# A nanobody against a bacterial DUF6953 family protein

A tyrosine on a helix marks the site studied here on a bacterial DUF6953 family protein. Hydrophobic side chains lie beside it, with glutamates toward one side and arginines at the margins. The structures and outcomes that follow are model predictions, plausible but untested by experiment.

Target sequence: MTTAAVAEWMLAQVRERGMLEQEVAVYAIFRQFGAEFTYTNENGSPAIARPVLNAFKRLSGDEVVWSRADRSWRLREHYDRVGRQQE

Starting nanobody: QVQLQESGGGTVQPGGSLKLSCSAAPEISSSIDIMGWFRQAPGQEREFVAGILLVFPRTYYADSVKGRFTISRDNAMNAVYLQMNSVKAEDTAVYYCAAGGFRSVHWRASDADYWGQGTQVTVSS

Predicted starting complex, target first:
Amino acid sequence: MTTAAVAEWMLAQVRERGMLEQEVAVYAIFRQFGAEFTYTNENGSPAIARPVLNAFKRLSGDEVVWSRADRSWRLREHYDRVGRQQE
Amino acid sequence: QVQLQESGGGTVQPGGSLKLSCSAAPEISSSIDIMGWFRQAPGQEREFVAGILLVFPRTYYADSVKGRFTISRDNAMNAVYLQMNSVKAEDTAVYYCAAGGFRSVHWRASDADYWGQGTQVTVSS
């Protein structure tokens, strides 16, 4: 399994469900692809490995935004501000 | 064969405690992400109460029960437990054990693949 395969899976989830919560994503990545694509952050919480996030950012481009309030990725809407991070 | 089996329901006074149990048949444990409880009071829809993930030490609670209820699990027994403390009249409901996919931190009834038959909890003053 590769970081590209995991990134492709993430994008498919956003497209199919309209959004992908970070906590849901990390659980599914661990379960379906393995522990090497996750790590435990300073808070003791599971997190997605940086190479996967970088691949996902490159793959998804402007199609996907990150919502800080919802801690999730979703499809970009016409009213979104420029850039990946949204409120 | 019953895939989820609840027990522990009954009548309890306000402020009291009750512990619910749910056991899962071994054959479903590889097909589920989360186990937990929903509840349904008369005239209302089923609402999420608490859930616990299989492979991460993560628990989720409805706001109405945070601080009063604790969900836990015993992997050796394929069981989850709901410790209900400081119960209120509004906790009166049929409590359903549920198991299924983890597609949102706000686990919904539509995400559950398996349901128990329910156990009545009545908080009487």

Numbering is sequential along each chain and follows no antibody scheme. At the start, binder Asp33, Leu53, Val55, Phe56 and Phe102 surround the tyrosine, target Tyr27. Binder Asp33 also pairs with target Arg31, while other loop residues reach target Glu21 and Glu23. Each step makes replacements in the reference, the best binder so far, and is compared with it.

## CDR2 and the helical face

Step 1 introduces Leu53Phe. Predicted affinity for the target: greatly worsened. Leu53, in CDR2, rests against target Tyr27, whereas the phenylalanine variant cannot be placed reliably on the target. A rigid ring is probably too bulky for this space. Leucine stays.

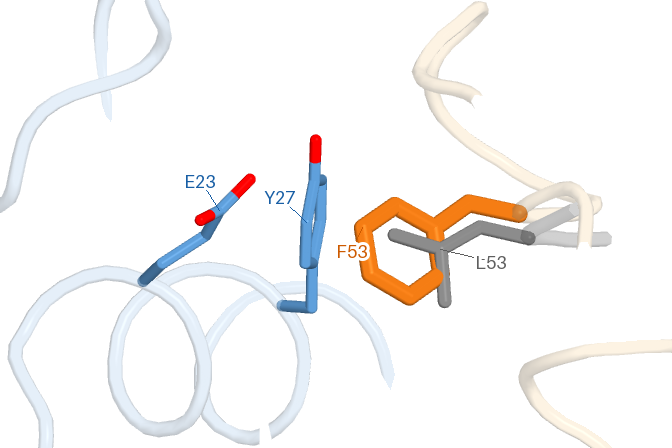
Leu53Phe beside target Glu23 and Tyr27, with the old side chain gray, the new one orange and target residues blue. Only one of the repeated predictions is pictured each time, with dashes for its possible hydrogen bonds; a bond that most other predictions lack is treated as absent in the text.

In step 2, it is the Leu54Met and Val55Ile variant that is assessed, and its predicted binding is stronger than that of the reference. Position 54 only grazes target Tyr27 with either side chain. Ile55 keeps valine's contacts with target Tyr27 and Phe30 and extends to Arg31, while binder Phe102 gains target Glu23. Isoleucine's extra carbon may fill the surface better, although the two replacements cannot be separated. Both are carried forward.

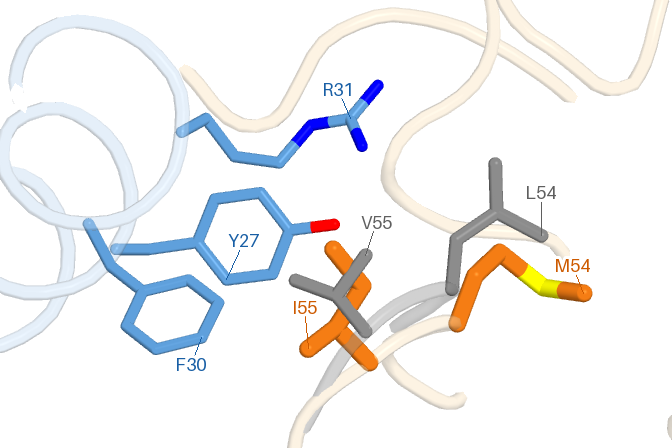
Leu54Met and Val55Ile with target Tyr27, Phe30 and Arg31.

Owing to Arg58Ile and Val105Phe in step 3, the modelled complex weakens sharply. In the reference, Arg58 forms a salt bridge with target Glu23, and Val105 of CDR3 lies against Glu21 and Glu23, hydrogen bonding to Glu21 through its backbone. The variant has no dependable binding geometry. Lost charge pairing, crowding by the ring, or both could be responsible, and neither replacement is kept.

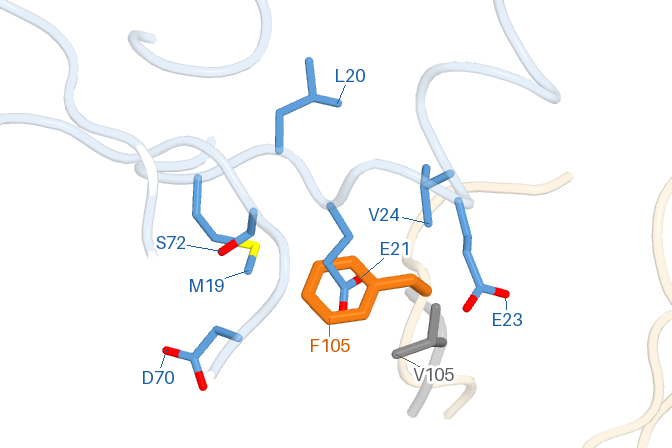
Val105Phe laid onto the earlier pose, with target Met19, Leu20, Glu21, Glu23 and Val24.

Where Phe56Tyr is made, in step 4, predicted affinity slips. Phe56 spans a hydrophobic patch of target Val26, Tyr27, Phe30 and Pro46, of which tyrosine retains only Tyr27 and Pro46. The added hydroxyl probably suits this nonpolar surface poorly and shifts the ring. Phenylalanine remains.

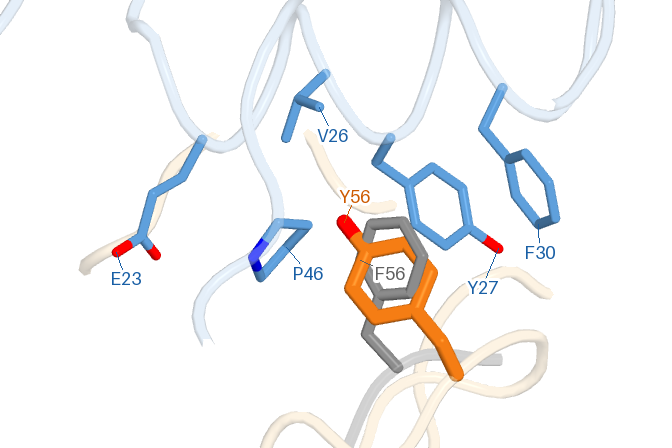
Phe56Tyr with target Glu23, Val26, Tyr27, Phe30 and Pro46.

## CDR3 and its neighbors

If Phe56Leu, Phe102Trp and Arg103Val are introduced, as in step 5, the predicted verdict is severe impairment. The reference has Phe56 on the hydrophobic patch, Phe102 against target Glu23, Val24 and Tyr27, and the Arg103 backbone hydrogen bonded to target Arg17. No convincing complex emerges for the variant. Resizing both rings may spoil the fit around Tyr27, but no single replacement can be blamed, and all are dropped.

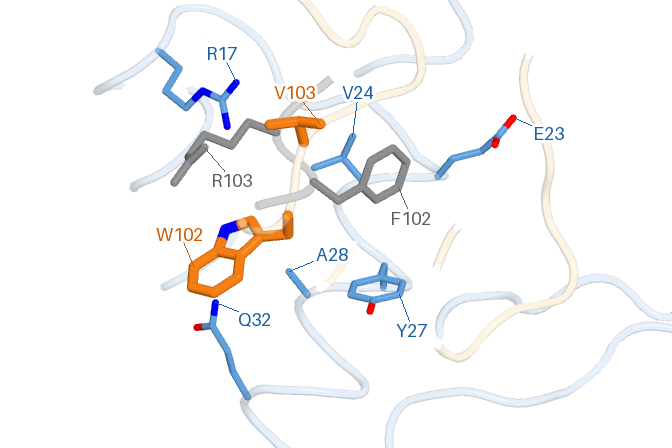
Phe102Trp and Arg103Val laid onto the earlier pose, with target Arg17, Glu23, Val24 and Tyr27.

Step 6 introduces Tyr60Arg and Phe102Tyr. Predicted affinity: worsened. At position 60 in CDR2, a hydrogen bond to target Glu23 becomes a salt bridge, and Tyr102 adds a hydrogen bond to that glutamate while keeping the ring's contacts. These apparent gains do not explain the result, though stripping water from polar groups can cost more than their new bonds repay. The reference stands.

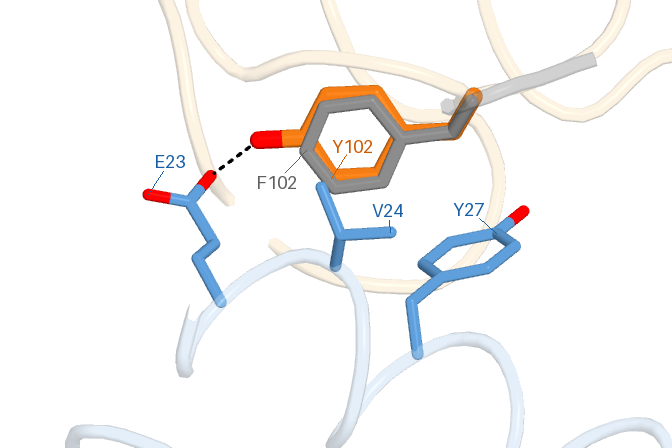
Phe102Tyr with target Glu23, Val24 and Tyr27.

Step 7 assesses the Gly101Arg variant, whose computed binding is stronger than that of the reference. Gly101 has no steady contact, whereas arginine lies against target Arg31. Like charges repel, but arginines can stack their flat ends or touch along their carbon chains, and the added contact may outweigh the repulsion. Arg101 joins the reference.

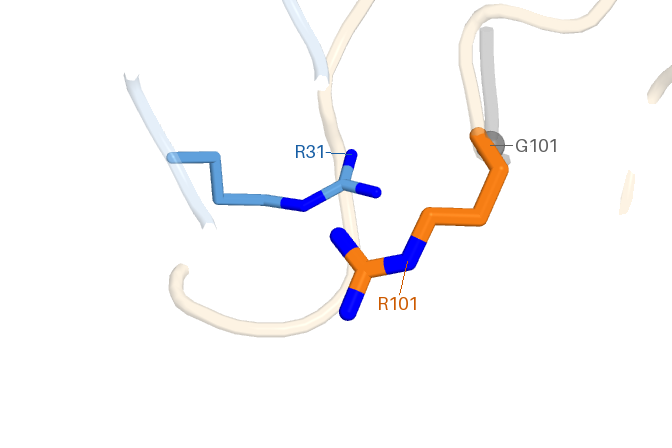
Gly101Arg with target Arg31.

## CDR1 and the surrounding loops

With Asp33Leu and Phe56Val in step 8, the predicted complex weakens greatly. Asp33, in CDR1, touches target Tyr27, forms a backbone hydrogen bond with it and makes a salt bridge to target Arg31. Leucine cannot supply the charge, and valine offers the hydrophobic patch much less surface than Phe56. Either loss could explain why the model finds no reliable placement, and both replacements are discarded.

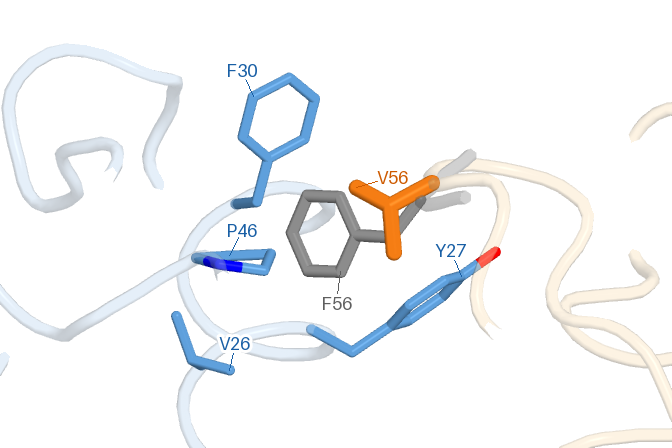
Phe56Val laid onto the earlier pose, with target Val26, Tyr27, Phe30 and Pro46.

Where Asp33Pro, Ile55Glu and Phe102Met are made, in step 9, predicted affinity falls steeply. All three original residues touch target Tyr27, and the variant's position is uncertain. It gives up the Asp33 salt bridge and the Phe102 ring, and puts a charge where Ile55 meets target Phe30. Any of these could be costly, and none is retained.

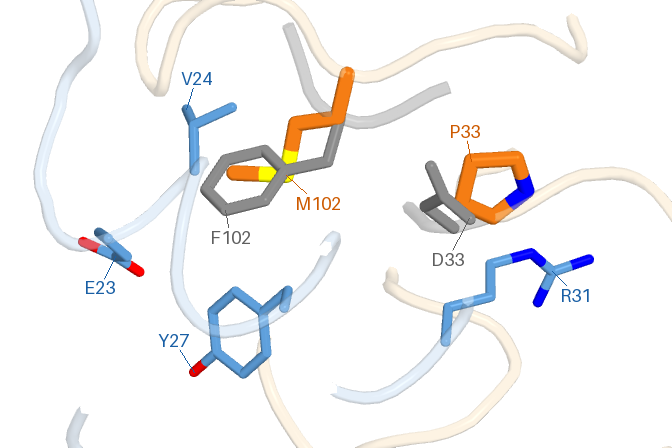
Asp33Pro and Phe102Met with target Glu23, Val24, Tyr27 and Arg31.

If Ser31Arg, Ser104Arg and His106Arg are introduced, as in step 10, the predicted verdict is improvement. The binder's new Arg31 brushes the target's Arg31, where serine had no steady contact. Arg104 trades serine's hydrogen bond to target Glu21 for glancing contact with Glu21 and Val24, and position 106 loses its faint touch on Glu21. Elsewhere, binder Ile55 gains a backbone hydrogen bond to target Tyr27, and binder Arg103 sits near target Arg17. The arginines' own contacts explain little, so the benefit may be indirect. All three are carried forward.

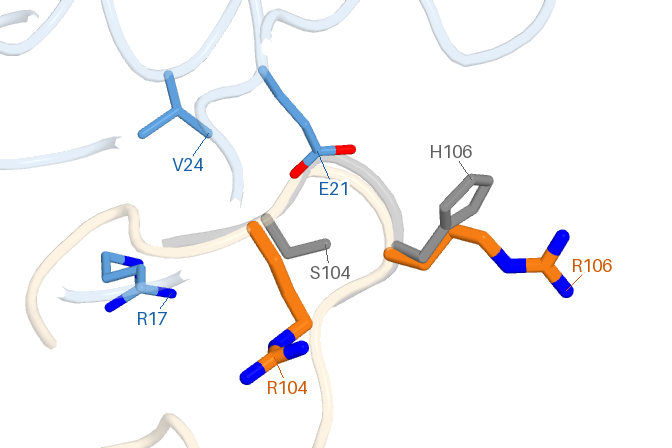
Ser104Arg and His106Arg with target Arg17, Glu21 and Val24.

## Target Arg17 and the hydrophobic patch

Step 11 introduces Arg103His. Predicted affinity: worsened. Histidine settles against target Arg17 and relieves the meeting of like charges, but binder Ile55 loses its backbone hydrogen bond to target Tyr27. Arg103 may help to hold the overall binding geometry, and it stays.

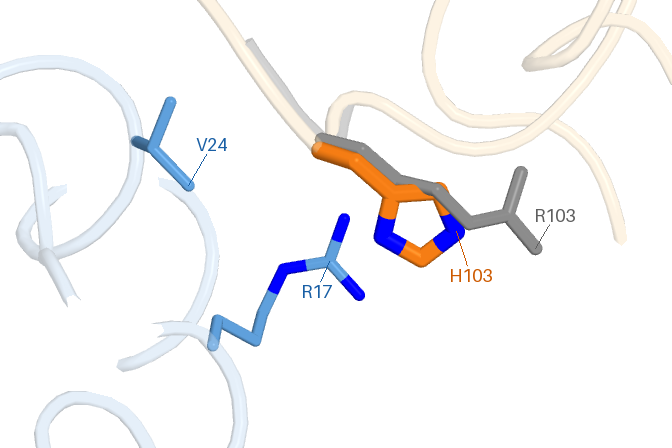
Arg103His with target Arg17 and Val24.

In step 12, it is the Met54Trp, Ile55Val and Arg103Thr variant that is assessed, and its predicted binding is weaker than that of the reference. Trp54, like methionine, only skims target Tyr27. Val55 keeps the side-chain contacts but lacks the backbone hydrogen bond, and Thr103 lightly touches target Arg17, Glu21 and Val24. Binder Phe102 also loses target Glu23. The fit seems looser, with no single cause established, and the set is rejected.

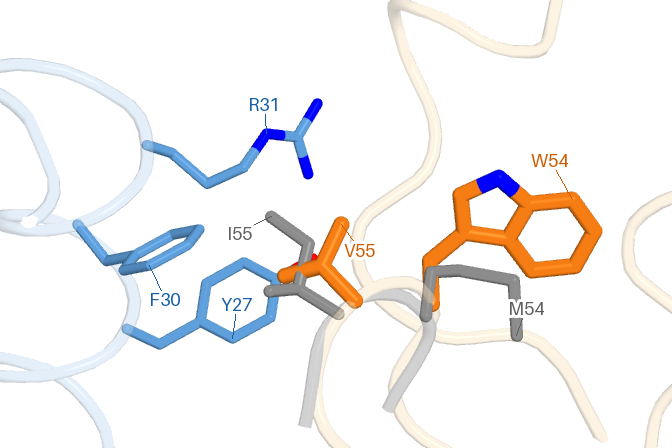
Met54Trp and Ile55Val with target Tyr27, Phe30 and Arg31.

Owing to Phe56Leu alone, in step 13, the modelled complex weakens. Leucine reaches the same target residues as phenylalanine, yet binder Ile55 loses its backbone hydrogen bond and binder Arg103 leaves target Arg17. Taken with the tyrosine result, this suggests that the patch prefers a side chain both flat and nonpolar. Phe56 is kept.

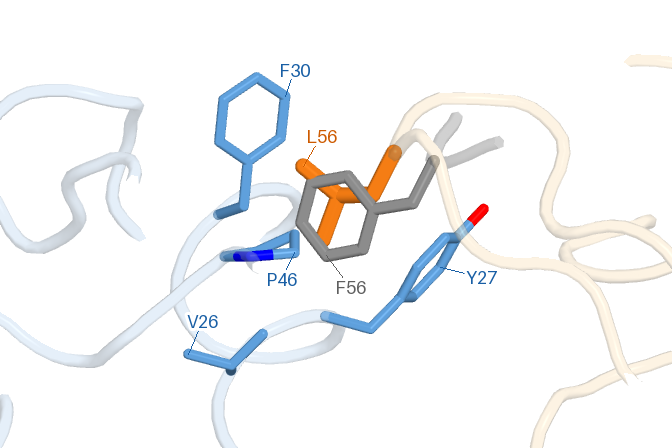
Phe56Leu with target Val26, Tyr27, Phe30 and Pro46.

Where Leu53Ser and Arg103Pro are made, in step 14, expected affinity drops heavily. Serine has little to offer target Tyr27 in place of leucine, and proline may distort CDR3 where Arg103 approaches target Arg17. The model cannot settle on a complex, so these explanations remain tentative. Neither replacement is adopted.

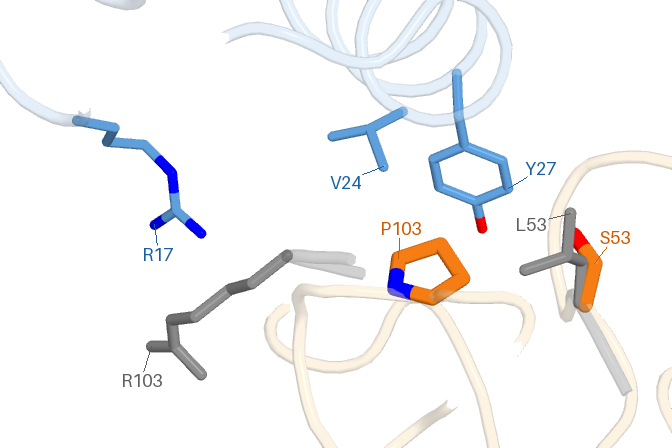
Leu53Ser and Arg103Pro laid onto the earlier pose, with target Arg17, Val24 and Tyr27.

## Around the target's glutamates

If Arg58Ser and Val105Leu are introduced, as in step 15, the predicted verdict is impairment. Ser58 has no steady contact to replace the salt bridge with target Glu23. Leu105 keeps the backbone hydrogen bond to target Glu21, but its side chain meets only Glu23. Binder Phe102 loses target Glu23, and binder Arg103 moves away from target Arg17. The missing salt bridge is a plausible but unisolated cause, and the reference stands.

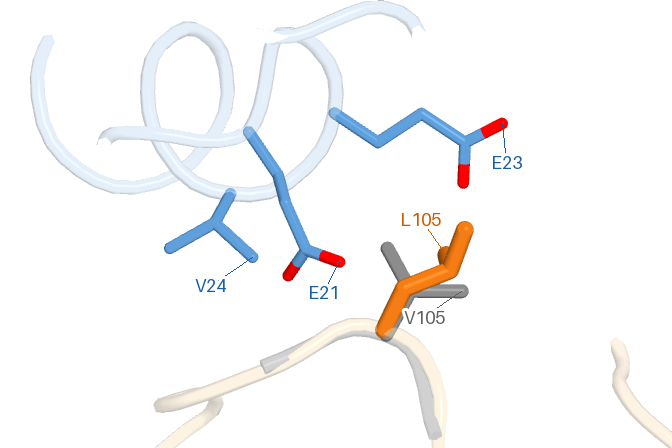
Val105Leu with target Glu21, Glu23 and Val24.

Step 16 introduces Tyr60Asp. Predicted affinity: about the same. Tyrosine's hydrogen bond to target Glu23 disappears, and aspartate makes no steady contact, so that bond probably contributes little. The reference keeps Tyr60.

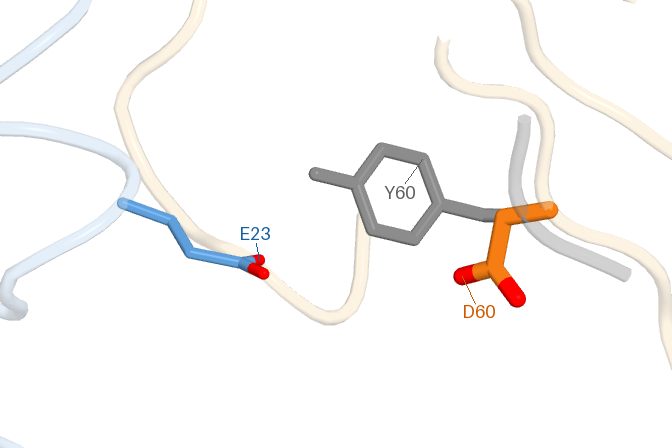
Tyr60Asp with target Glu23.

Step 17 assesses the Asp33Leu and Tyr60Asp variant, whose computed binding is far weaker than that of the reference. It has no trustworthy placement on the target. Since Tyr60Asp alone is tolerated, the likely cause is Asp33Leu, which removes the charge partner of target Arg31 right beside Tyr27. The pair is discarded.

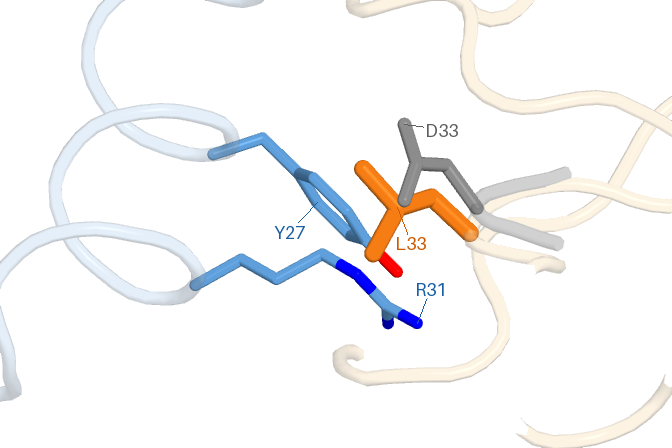
Asp33Leu laid onto the earlier pose, with target Tyr27 and Arg31.

With Pro57Gly and Tyr60Asp in step 18, the modelled complex strengthens. Position 57 has no steady contact before or after, and position 60 again gives up its bond to target Glu23. Binder Arg58 now lies against Glu23 as well as pairing with it, while binder Phe56 loses target Val26 and binder Val105 loses Glu23. Because Tyr60Asp alone changes little, the gain probably involves glycine, whose flexibility may let CDR2 resettle. Both replacements are kept.

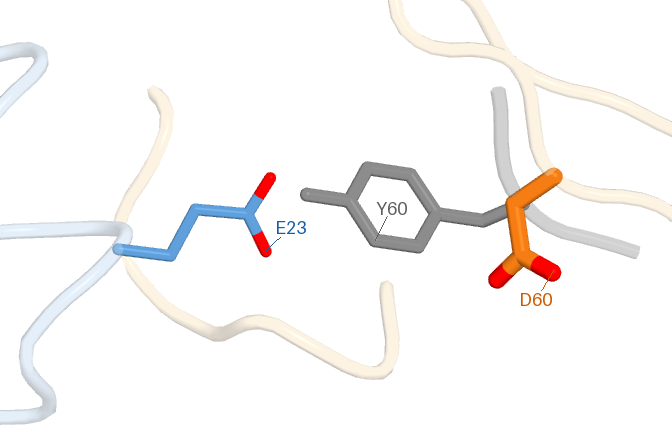
Tyr60Asp with target Glu23.

## The whole interface

The design from step 18 is the best overall. It carries Ser31Arg, Leu54Met, Val55Ile, Pro57Gly, Tyr60Asp, Gly101Arg, Ser104Arg and His106Arg. Its interface is modelled with confidence, and its predicted binding is far better than that of the starting nanobody.

Final sequence: QVQLQESGGGTVQPGGSLKLSCSAAPEISSRIDIMGWFRQAPGQEREFVAGILMIFGRTDYADSVKGRFTISRDNAMNAVYLQMNSVKAEDTAVYYCAAGRFRRVRWRASDADYWGQGTQVTVSS

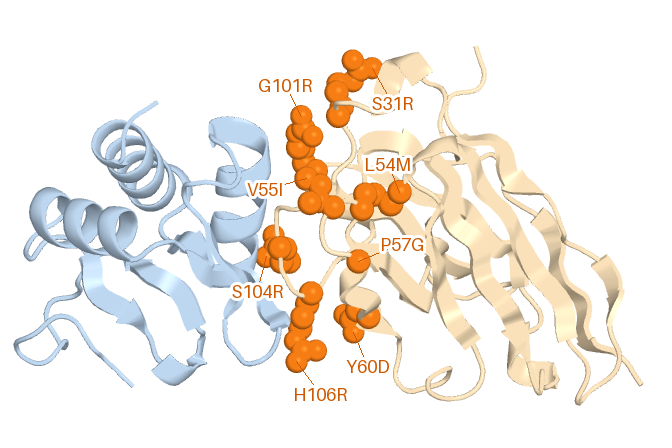
The final complex, with the target pale blue, the binder pale orange and side chains that differ from the start as orange spheres.

The predictions favor a close, largely hydrophobic enclosure of target Tyr27: leucine at binder position 53, isoleucine at 55, and phenylalanines at 56 and 102, with Phe56 extending over target Phe30 and Pro46. Around this core they favor binder Asp33 paired with target Arg31, binder Arg58 paired with target Glu23, and a compact Val105 whose backbone bonds to target Glu21. The evidence for Ile55, Arg58, Phe102 and Val105 comes only from combined replacements.

At the rim, the predictions favor binder Arg101 and Arg103 despite nearby positive charges, and a flexible glycine at 57 alongside Asp60. They argue against a ring at 53, a hydroxyl or a smaller aliphatic side chain at 56, loss of the acid at 33, and adding polar bonds to target Glu23 on the assumption that more must be better.